Q: The target is a winged helix-turn-helix domain protein from Pseudomonadota, a fold often used to bind DNA. Its most distinctive feature at the binding site is a tryptophan, the only one in the chain. What faces it? Here are the two sequences.

Target: MTARLRYQVRIMLDDKIALGPGKASLLEAIGRHGSISAAAREMGMSYTRAWALVDAMNRCFRQPLVLTVTGGKRGGGAEVSEAGYEVLRQYRAMEAAADGALEGLFDAMRPSLRDRPDLPEESSR

Starting binder: MRITIRPERDDDGEIDAIEIIFEKDGEELGILLIEVGAEIEIYAYLGDKVRRIDAAEAIRLVREFL

Predicted starting complex, target first:
Amino acid sequence: MTARLRYQVRIMLDDKIALGPGKASLLEAIGRHGSISAAAREMGMSYTRAWALVDAMNRCFRQPLVLTVTGGKRGGGAEVSEAGYEVLRQYRAMEAAADGALEGLFDAMRPSLRDRPDLPEESSR
Amino acid sequence: MRITIRPERDDDGEIDAIEIIFEKDGEELGILLIEVGAEIEIYAYLGDKVRRIDAAEAIRLVREFL
């Protein structure tokens, strides 16, 4: 059982990705840690990268999704706002709805898939 | 002067940003992050703060580091 369906839900505002799997996971990690620095470490990205992703998200939504804490810890005292939690809930609901809609369609394709990819053809002669 | 370039990757594993780390005598002077998406965005990490900057400011910071 090696075949699986993989897709990503990405919310676009103009040409920017307002929210996608990575940004949603970053929001969740910030909510758990109260810190952009700790969330970045959990996700294996630099603090500068995580901060840039937060900046990009906050620029796409009418209310900021992540609030910085005045006098916070070195490198990123932060919390997820009420708007941030609601947006995150909505995003995960979109993913769940898409999973449900696609399940039967993918199951119908499954008999056409090999158990694993065939070996590459040798070029020669 | 030491300059280190590190890649950052998106959800598909593709490089969509690079960090440029400037060090002198073992001391970090600053970091520039260059993100490539629909447009190029540049961030500077200086003195425990990150801010978005434009290309002119990025060049000025590089001149100050060198």

A: The target's Trp51 sits on a helix with Arg49, Ala52, Asp55 and Arg59 nearby. In the starting model, the binder lays strands against this helix: its Tyr43 packs on Trp51, Ala52 and Asp55, with Val50 and Tyr45 alongside. Charged binder residues, including Glu41 and Arg52, surround that patch. These structures and outcomes are computed, not measured, so experiments could disagree.

Q: Trial 1 makes the mutation Tyr43His, in the middle of strand 4. How does it fare?

A: It is predicted to be very harmful, so the parent sequence stays as it is. Tyr43 packs on the target's Trp51, Ala52 and Asp55 and hydrogen-bonds to Asp55. With His43, the model no longer settles on a reliable placement, so there are no new contacts to read. A likely reason is that histidine, being smaller, covers the patch around Trp51 less well.

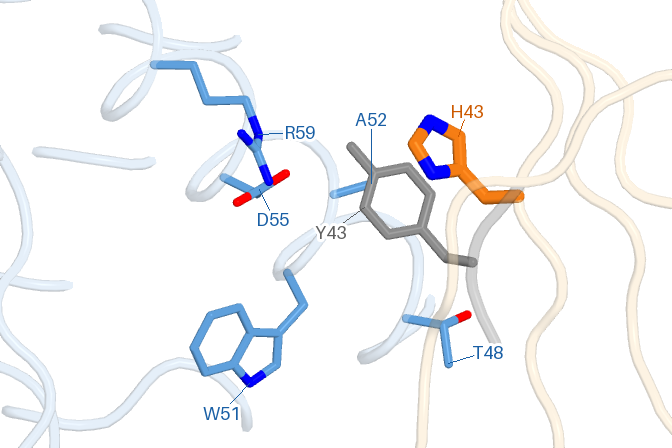
Tyr43His near target residues Thr48, Trp51, Ala52, Asp55 and Arg59, with the old side chain gray, the new one orange and the target's residues blue. Only one of the repeated predictions is pictured each time, with dashes for its possible hydrogen bonds; a bond that most other predictions lack is treated as absent in the text.

Q: Trial 2 changes a neighbor on the same strand: Tyr45Leu. Does a smaller, non-aromatic side chain serve here?

A: This mutation is predicted to be helpful, and Leu45 joins the parent sequence. Tyr45 packs on the target's Tyr47 and Thr48; Leu45 keeps Tyr47 and reaches Arg74 instead of Thr48. Nearby, the binder's Asp48 gains contacts with Lys73 and Arg74. Perhaps a compact greasy side chain is enough against Tyr47.

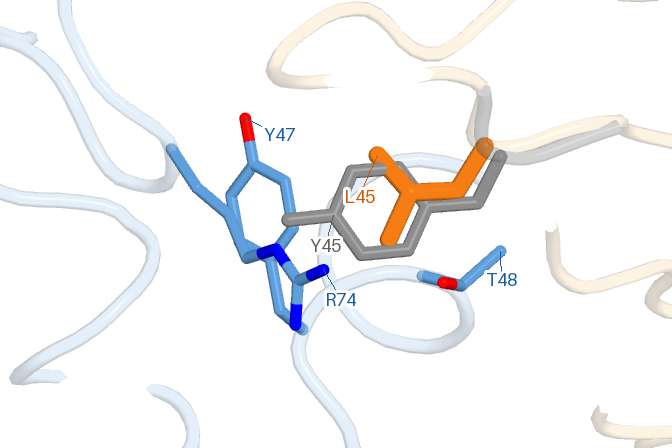
Tyr45Leu beside target residues Tyr47, Thr48 and Arg74.

Q: Trial 3 combines Val36Glu on strand 3 with Glu41Arg on strand 4. What happens?

A: The pair is predicted to be very harmful and is dropped. Glu41 forms salt bridges with the target's Lys16 and Arg59, though it also lies near the like-charged Asp55. Arg41 holds no steady contact, and the binder's Tyr43 loses a hydrogen bond to Arg59. Position 36 has no steady contact before or after. Reversing the charge opposite two basic residues probably hurts, but the pair doesn't show how much each mutation contributes.

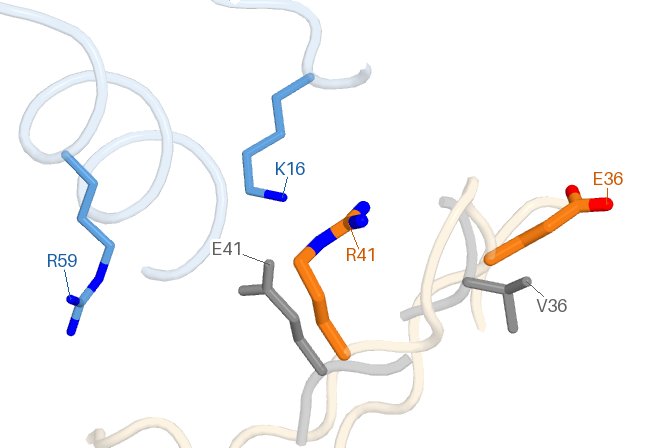
Val36Glu/Glu41Arg near target residues Lys16 and Arg59.

Q: In trial 4, two opposite charges trade places: Glu41Arg/Arg52Glu. Is the swap tolerated?

A: No, it is predicted to be harmful, and the parent sequence stands. Arg41 now lies near Lys16 and Arg59, which share its charge. Glu52, on strand 5, does gain a salt bridge with Arg59, where Arg52 had packed despite the like charge, but it also sits near the acidic Asp55. The new attraction apparently doesn't make up for the new repulsions.

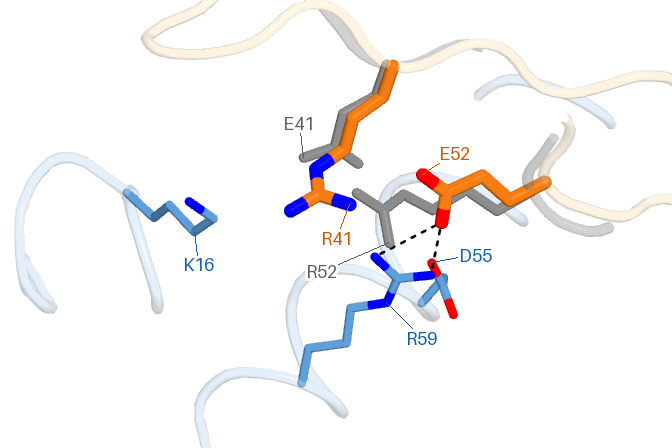
Glu41Arg/Arg52Glu near target residues Lys16, Asp55 and Arg59.

Q: Trial 5 joins Ala38Asp, in a loop, to Arg52Lys, which keeps the positive charge. How does the pair do?

A: It is predicted to be harmful, so neither mutation is kept. Ala38 packs on the target's Asp15; Asp38 still does, but brings a second negative charge close to it, a plausible source of trouble. Lys52 only grazes Asp55 and loses Arg52's packing on Arg59. The blame can't be divided between the two.

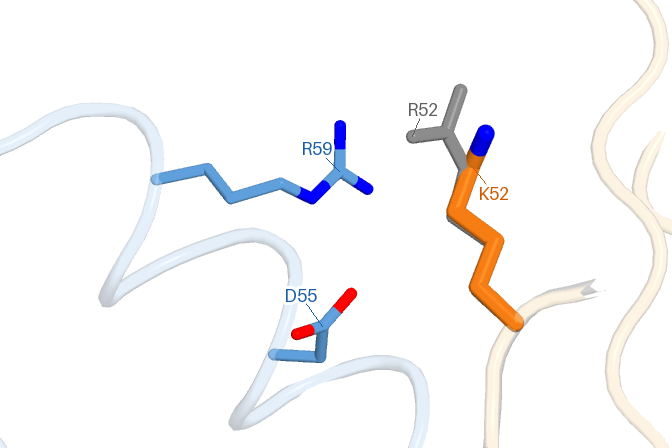
Arg52Lys near target residues Asp55 and Arg59.

Q: Trial 6 pairs Glu35Ser on strand 3 with Gly47Glu in a loop. Glu35 has a salt bridge with the target's Arg49. What does the prediction say?

A: Together they are predicted to be helpful, and both enter the parent sequence. That is surprising on contacts alone: Ser35 gives up the salt bridge, and Glu47 has no steady contact. The binder's Asp48 gains a salt bridge with Arg74 but loses a hydrogen bond to that residue's backbone. The contacts don't clearly explain the gain, nor which mutation brings it.

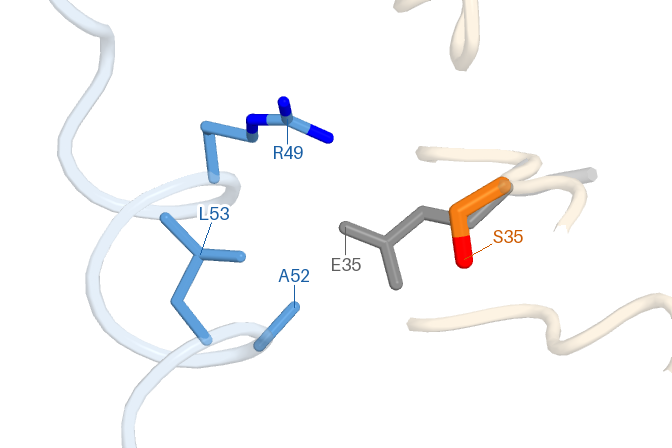
Glu35Ser near target residues Arg49, Ala52 and Leu53.

Q: Trial 7 tests Glu41Arg by itself on this newer parent sequence. Does it behave differently alone?

A: It is still predicted to be harmful, and Glu41 stays. The salt bridges with Lys16 and Arg59 vanish, Arg41 finds no steady contact, and Tyr43 again loses its hydrogen bond to Arg59. With no partner mutation to share the blame, the likely reason is charge: this basic corner of the target suits an acidic side chain.

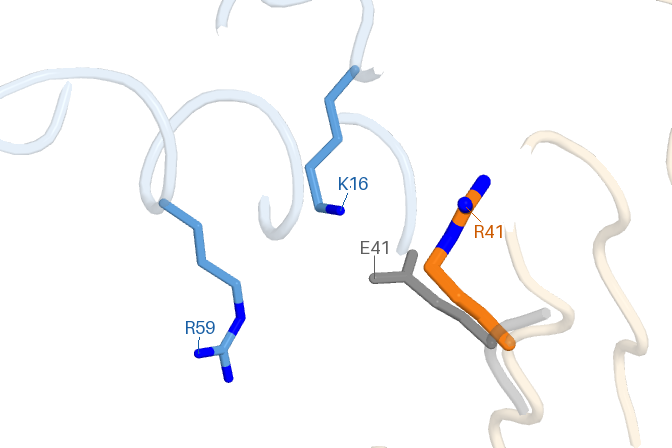
Glu41Arg near target residues Lys16 and Arg59.

Q: Trial 8 is Lys49Arg, on strand 5, which swaps one positive side chain for another. Any effect?

A: The mutation is predicted to be harmless, with no gain to carry forward. Lys49 packs on the target's Lys73. Arg49 does too, and adds a hydrogen bond to the backbone of Thr70. That extra bond seems to count for little, perhaps because the charge is unchanged.

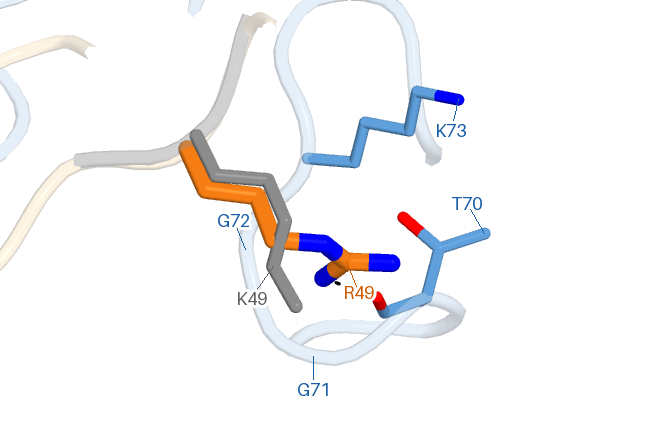
Lys49Arg near target residues Thr70, Gly71, Gly72 and Lys73.

Q: Trial 9 repeats that mutation with another on the same strand: Lys49Arg/Arg52Pro. What now?

A: The pair is predicted to be harmful and is set aside. The binder's Arg49 makes the same contacts as in trial 8, where it is harmless alone, so suspicion falls on Pro52. It packs on the target's Trp51, whereas Arg52 merely sits near the like-charged Arg59. Proline often fits poorly within a strand, which may outweigh the new contact.

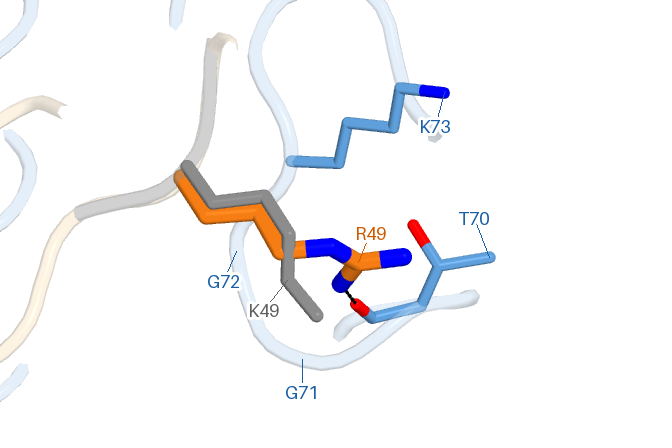
Lys49Arg near target residues Thr70, Gly71, Gly72 and Lys73.

Q: Trial 10 puts a large aromatic at that position: Arg52Trp. Could it find a partner on the helix?

A: It doesn't, and the mutation is predicted to be harmful, so Arg52 remains. Trp52 makes no steady contact. Elsewhere, the binder loses a backbone hydrogen bond from Arg9 to the target's Arg49, Asp11's packing on Pro21 and Leu45's packing on Tyr47. The bulky side chain may disturb the fit, though the contacts don't show how.

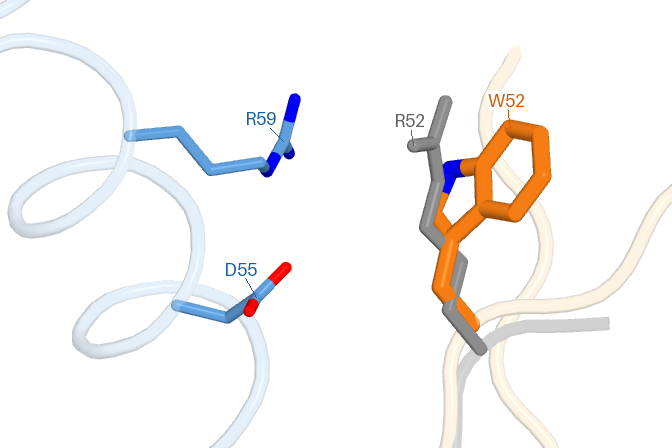
Arg52Trp near target residues Asp55 and Arg59.

Q: Trial 11 moves to the other side of the interface with Glu8Tyr on strand 1 and Gly30Ser on strand 3. What is the result?

A: The pair is predicted to be helpful, and both mutations are carried forward. Glu8 hydrogen-bonds to the target's Ser46 and packs on Arg49. Tyr8 keeps both contacts, adds packing on Met45 and also bonds to Ser46's backbone. Ser30 only grazes Thr48. The binder's Arg6 and Leu32 gain contacts, while Arg9, Asp12 and Leu33 each lose one. Tyr8's mix of aromatic surface and polar group probably suits this spot, but Ser30 may contribute.

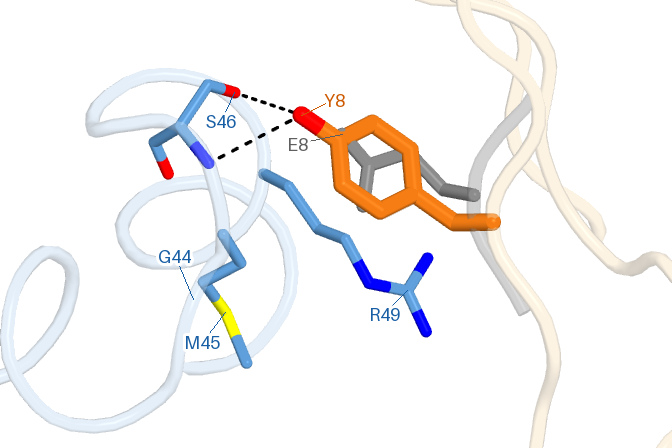
Glu8Tyr near target residues Gly44, Met45, Ser46 and Arg49.

Q: Trial 12 returns to the center with Arg9Gln/Tyr43Ile. Can a greasy, non-aromatic residue replace Tyr43?

A: The combination is predicted to be harmful, so the parent sequence keeps Arg9 and Tyr43. Ile43 still packs on Trp51 and picks up Thr48, but loses Ala52, Asp55 and the hydrogen bonds to Asp55 and Arg59. Gln9 gains a backbone hydrogen bond to the target's Arg49. Isoleucine's smaller size and lack of a polar group are the likelier problem, though Arg9Gln isn't tested alone.

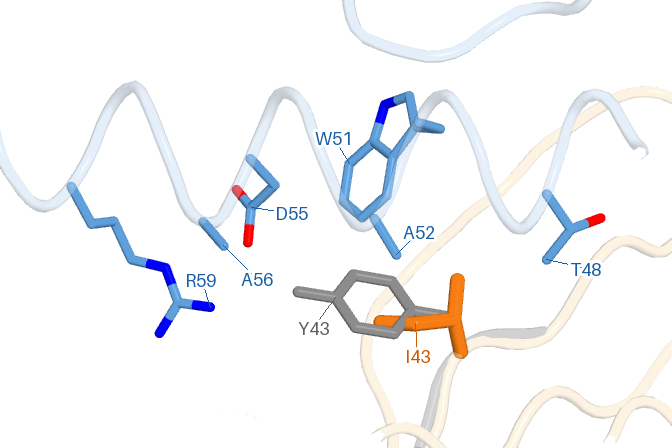
Tyr43Ile near target residues Thr48, Trp51, Ala52, Asp55, Ala56 and Arg59.

Q: Trial 13 reverses a charge at the start of strand 1: Arg6Glu. Does that matter?

A: Hardly: it is predicted to be harmless, and Arg6 stays by default. Arg6's hydrogen bond to the backbone of the target's Gly44 disappears, and Glu6 has no steady contact. Meanwhile the binder's Arg9 gains a backbone bond to Arg49, and Lys49 packs on Gly72 and Lys73. These gains may offset the loss.

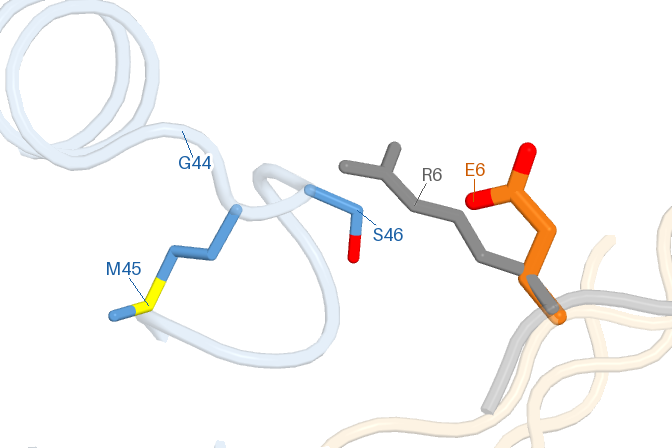
Arg6Glu near target residues Gly44, Met45 and Ser46.

Q: Trial 14 tries another aromatic at position 8, with a larger side chain beside it: Tyr8Trp/Ser30Arg. What follows?

A: The pair is predicted to be harmless and isn't carried forward. Trp8 packs on Met45, Ser46 and Arg49 but loses Tyr8's hydrogen bonds to Ser46. Arg30 only skims Ser46 and Thr48. Broader aromatic packing may compensate for the lost bonds.

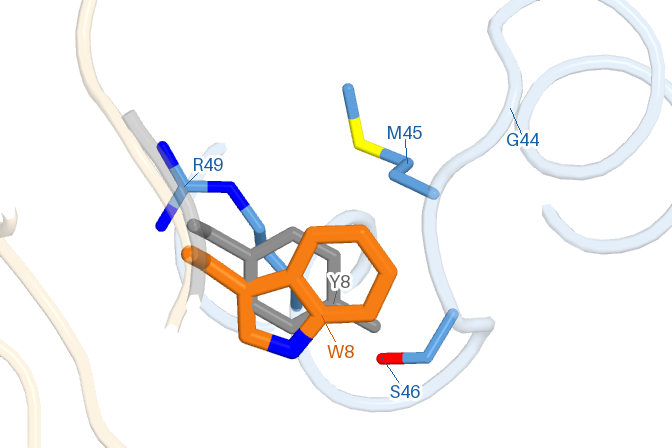
Tyr8Trp near target residues Gly44, Met45, Ser46 and Arg49.

Q: Trial 15 enlarges the loop residue next to Asp15: Ala38Val. Is there an effect?

A: It is predicted to be harmless, leaving the parent sequence unchanged. The backbone hydrogen bond from position 38 to the target's Asp15 survives, and Val38 adds packing there. An uncharged side chain of modest size seems acceptable here.

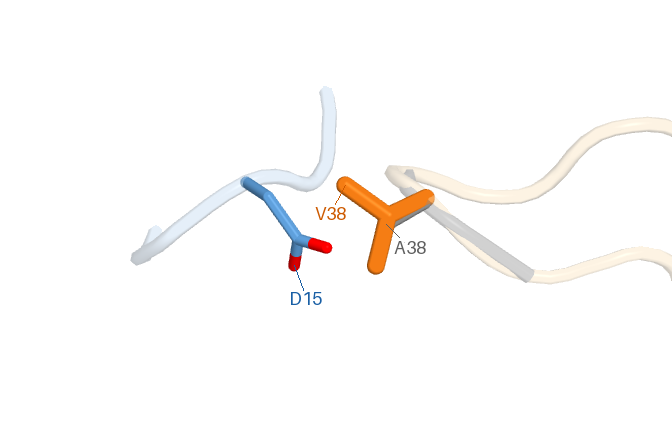
Ala38Val near target residue Asp15.

Q: Trial 16 trims one side chain and removes a charge: Val50Ala/Asp12Ile. How does this pair score?

A: As a pair, these mutations are predicted to be harmless, and neither is adopted. Ala50 keeps its packing on Tyr47 and Trp51, loses Thr48 and gains a backbone bond to Gly72. Ile12, in a loop, gives up Asp12's salt bridge with the target's Arg10. That bridge may add little, but offsetting effects can't be excluded.

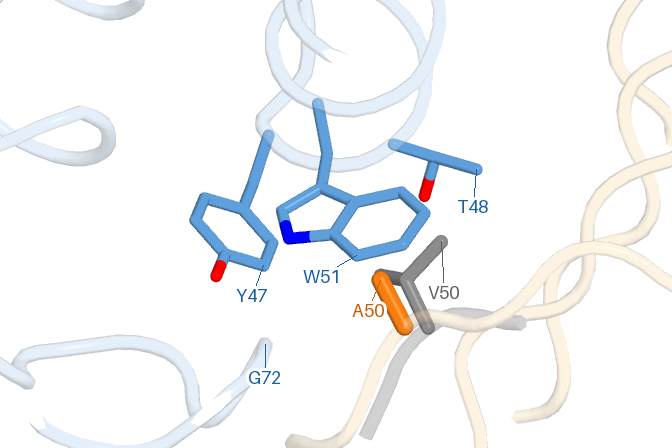
Val50Ala near target residues Tyr47, Thr48, Trp51 and Gly72.

Q: Trial 17 removes one hydroxyl and adds another elsewhere, with Tyr8Phe/Val50Tyr. Does the interface hold?

A: No. The pair is predicted to be very harmful, and the model loses any dependable placement for the binder. Phe8 lacks the polar group behind Tyr8's hydrogen bonds to Ser46, while Tyr50 is much larger than the valine that packs on Tyr47, Thr48 and Trp51. Crowding at position 50 is one plausible cause, but the two mutations can't be separated.

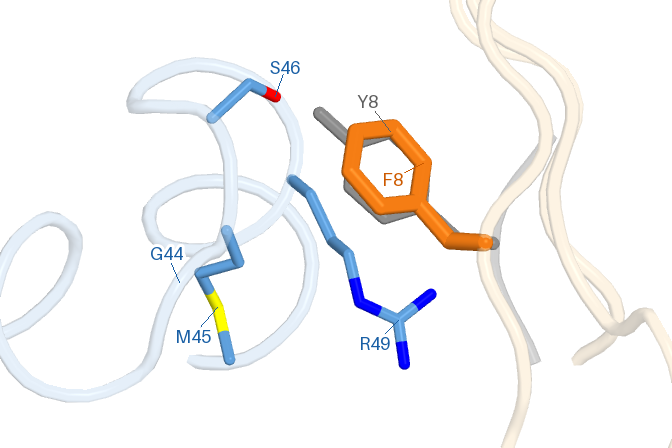
Tyr8Phe near target residues Gly44, Met45, Ser46 and Arg49.

Q: Trial 18 makes Arg6Met on strand 1 and Glu19Asp on strand 2. What does it change?

A: Little overall: the pair is predicted to be harmless and isn't kept. Met6 loses the bond to Gly44's backbone. Asp19 still hydrogen-bonds to Ser46 but no longer to Thr48, perhaps because it is shorter. Contacts gained by Ser30, Ile34 and Val50 may balance this.

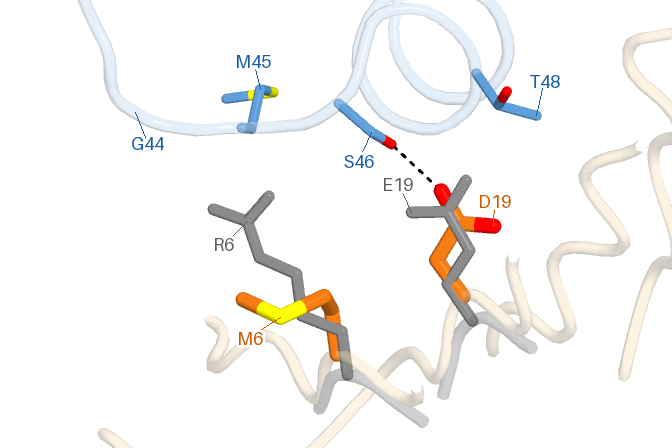
Arg6Met/Glu19Asp near target residues Gly44, Met45, Ser46 and Thr48.

Q: Which design is best overall?

A: It is the one from trial 11, carrying Glu8Tyr/Gly30Ser/Glu35Ser/Tyr45Leu/Gly47Glu. Its binding is predicted to be far better than the starting design's.

Best design: MRITIRPYRDDDGEIDAIEIIFEKDGEELSILLISVGAEIEIYALLEDKVRRIDAAEAIRLVREFL

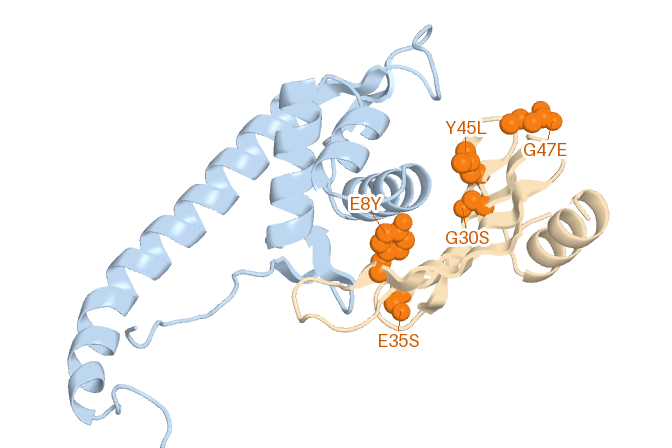
The whole final complex, with the target pale blue, the binder pale orange and the side chains that differ from the start shown as orange spheres.

Q: So what does this target want from a binder?

A: The predictions favor a tyrosine at position 43, over Trp51, Ala52 and Asp55: histidine does badly, and isoleucine does too, though only tested alongside Arg9Gln. Position 41 needs a negative side chain facing Lys16 and Arg59, since arginine fails there alone and in both pairs.

At position 8, tyrosine looks good against Met45, Ser46 and Arg49. Tryptophan is tolerated in a pair, while phenylalanine remains unresolved. Position 45 favors leucine over tyrosine against Tyr47. Position 50 seems to want something small and greasy; alanine passes and tyrosine is risky, both judged only in pairs.

Keep arginine at position 52. Tryptophan fails there alone, and glutamate, lysine and proline fail in pairs, although Arg52's own contacts don't explain the preference.

Positions 6 and 49 are more forgiving, and so is 38 if it stays uncharged; aspartate beside Asp15 is suspect. Above all, avoid positive charge opposite Lys16 and Arg59, and avoid shrinking the side chain that covers Trp51.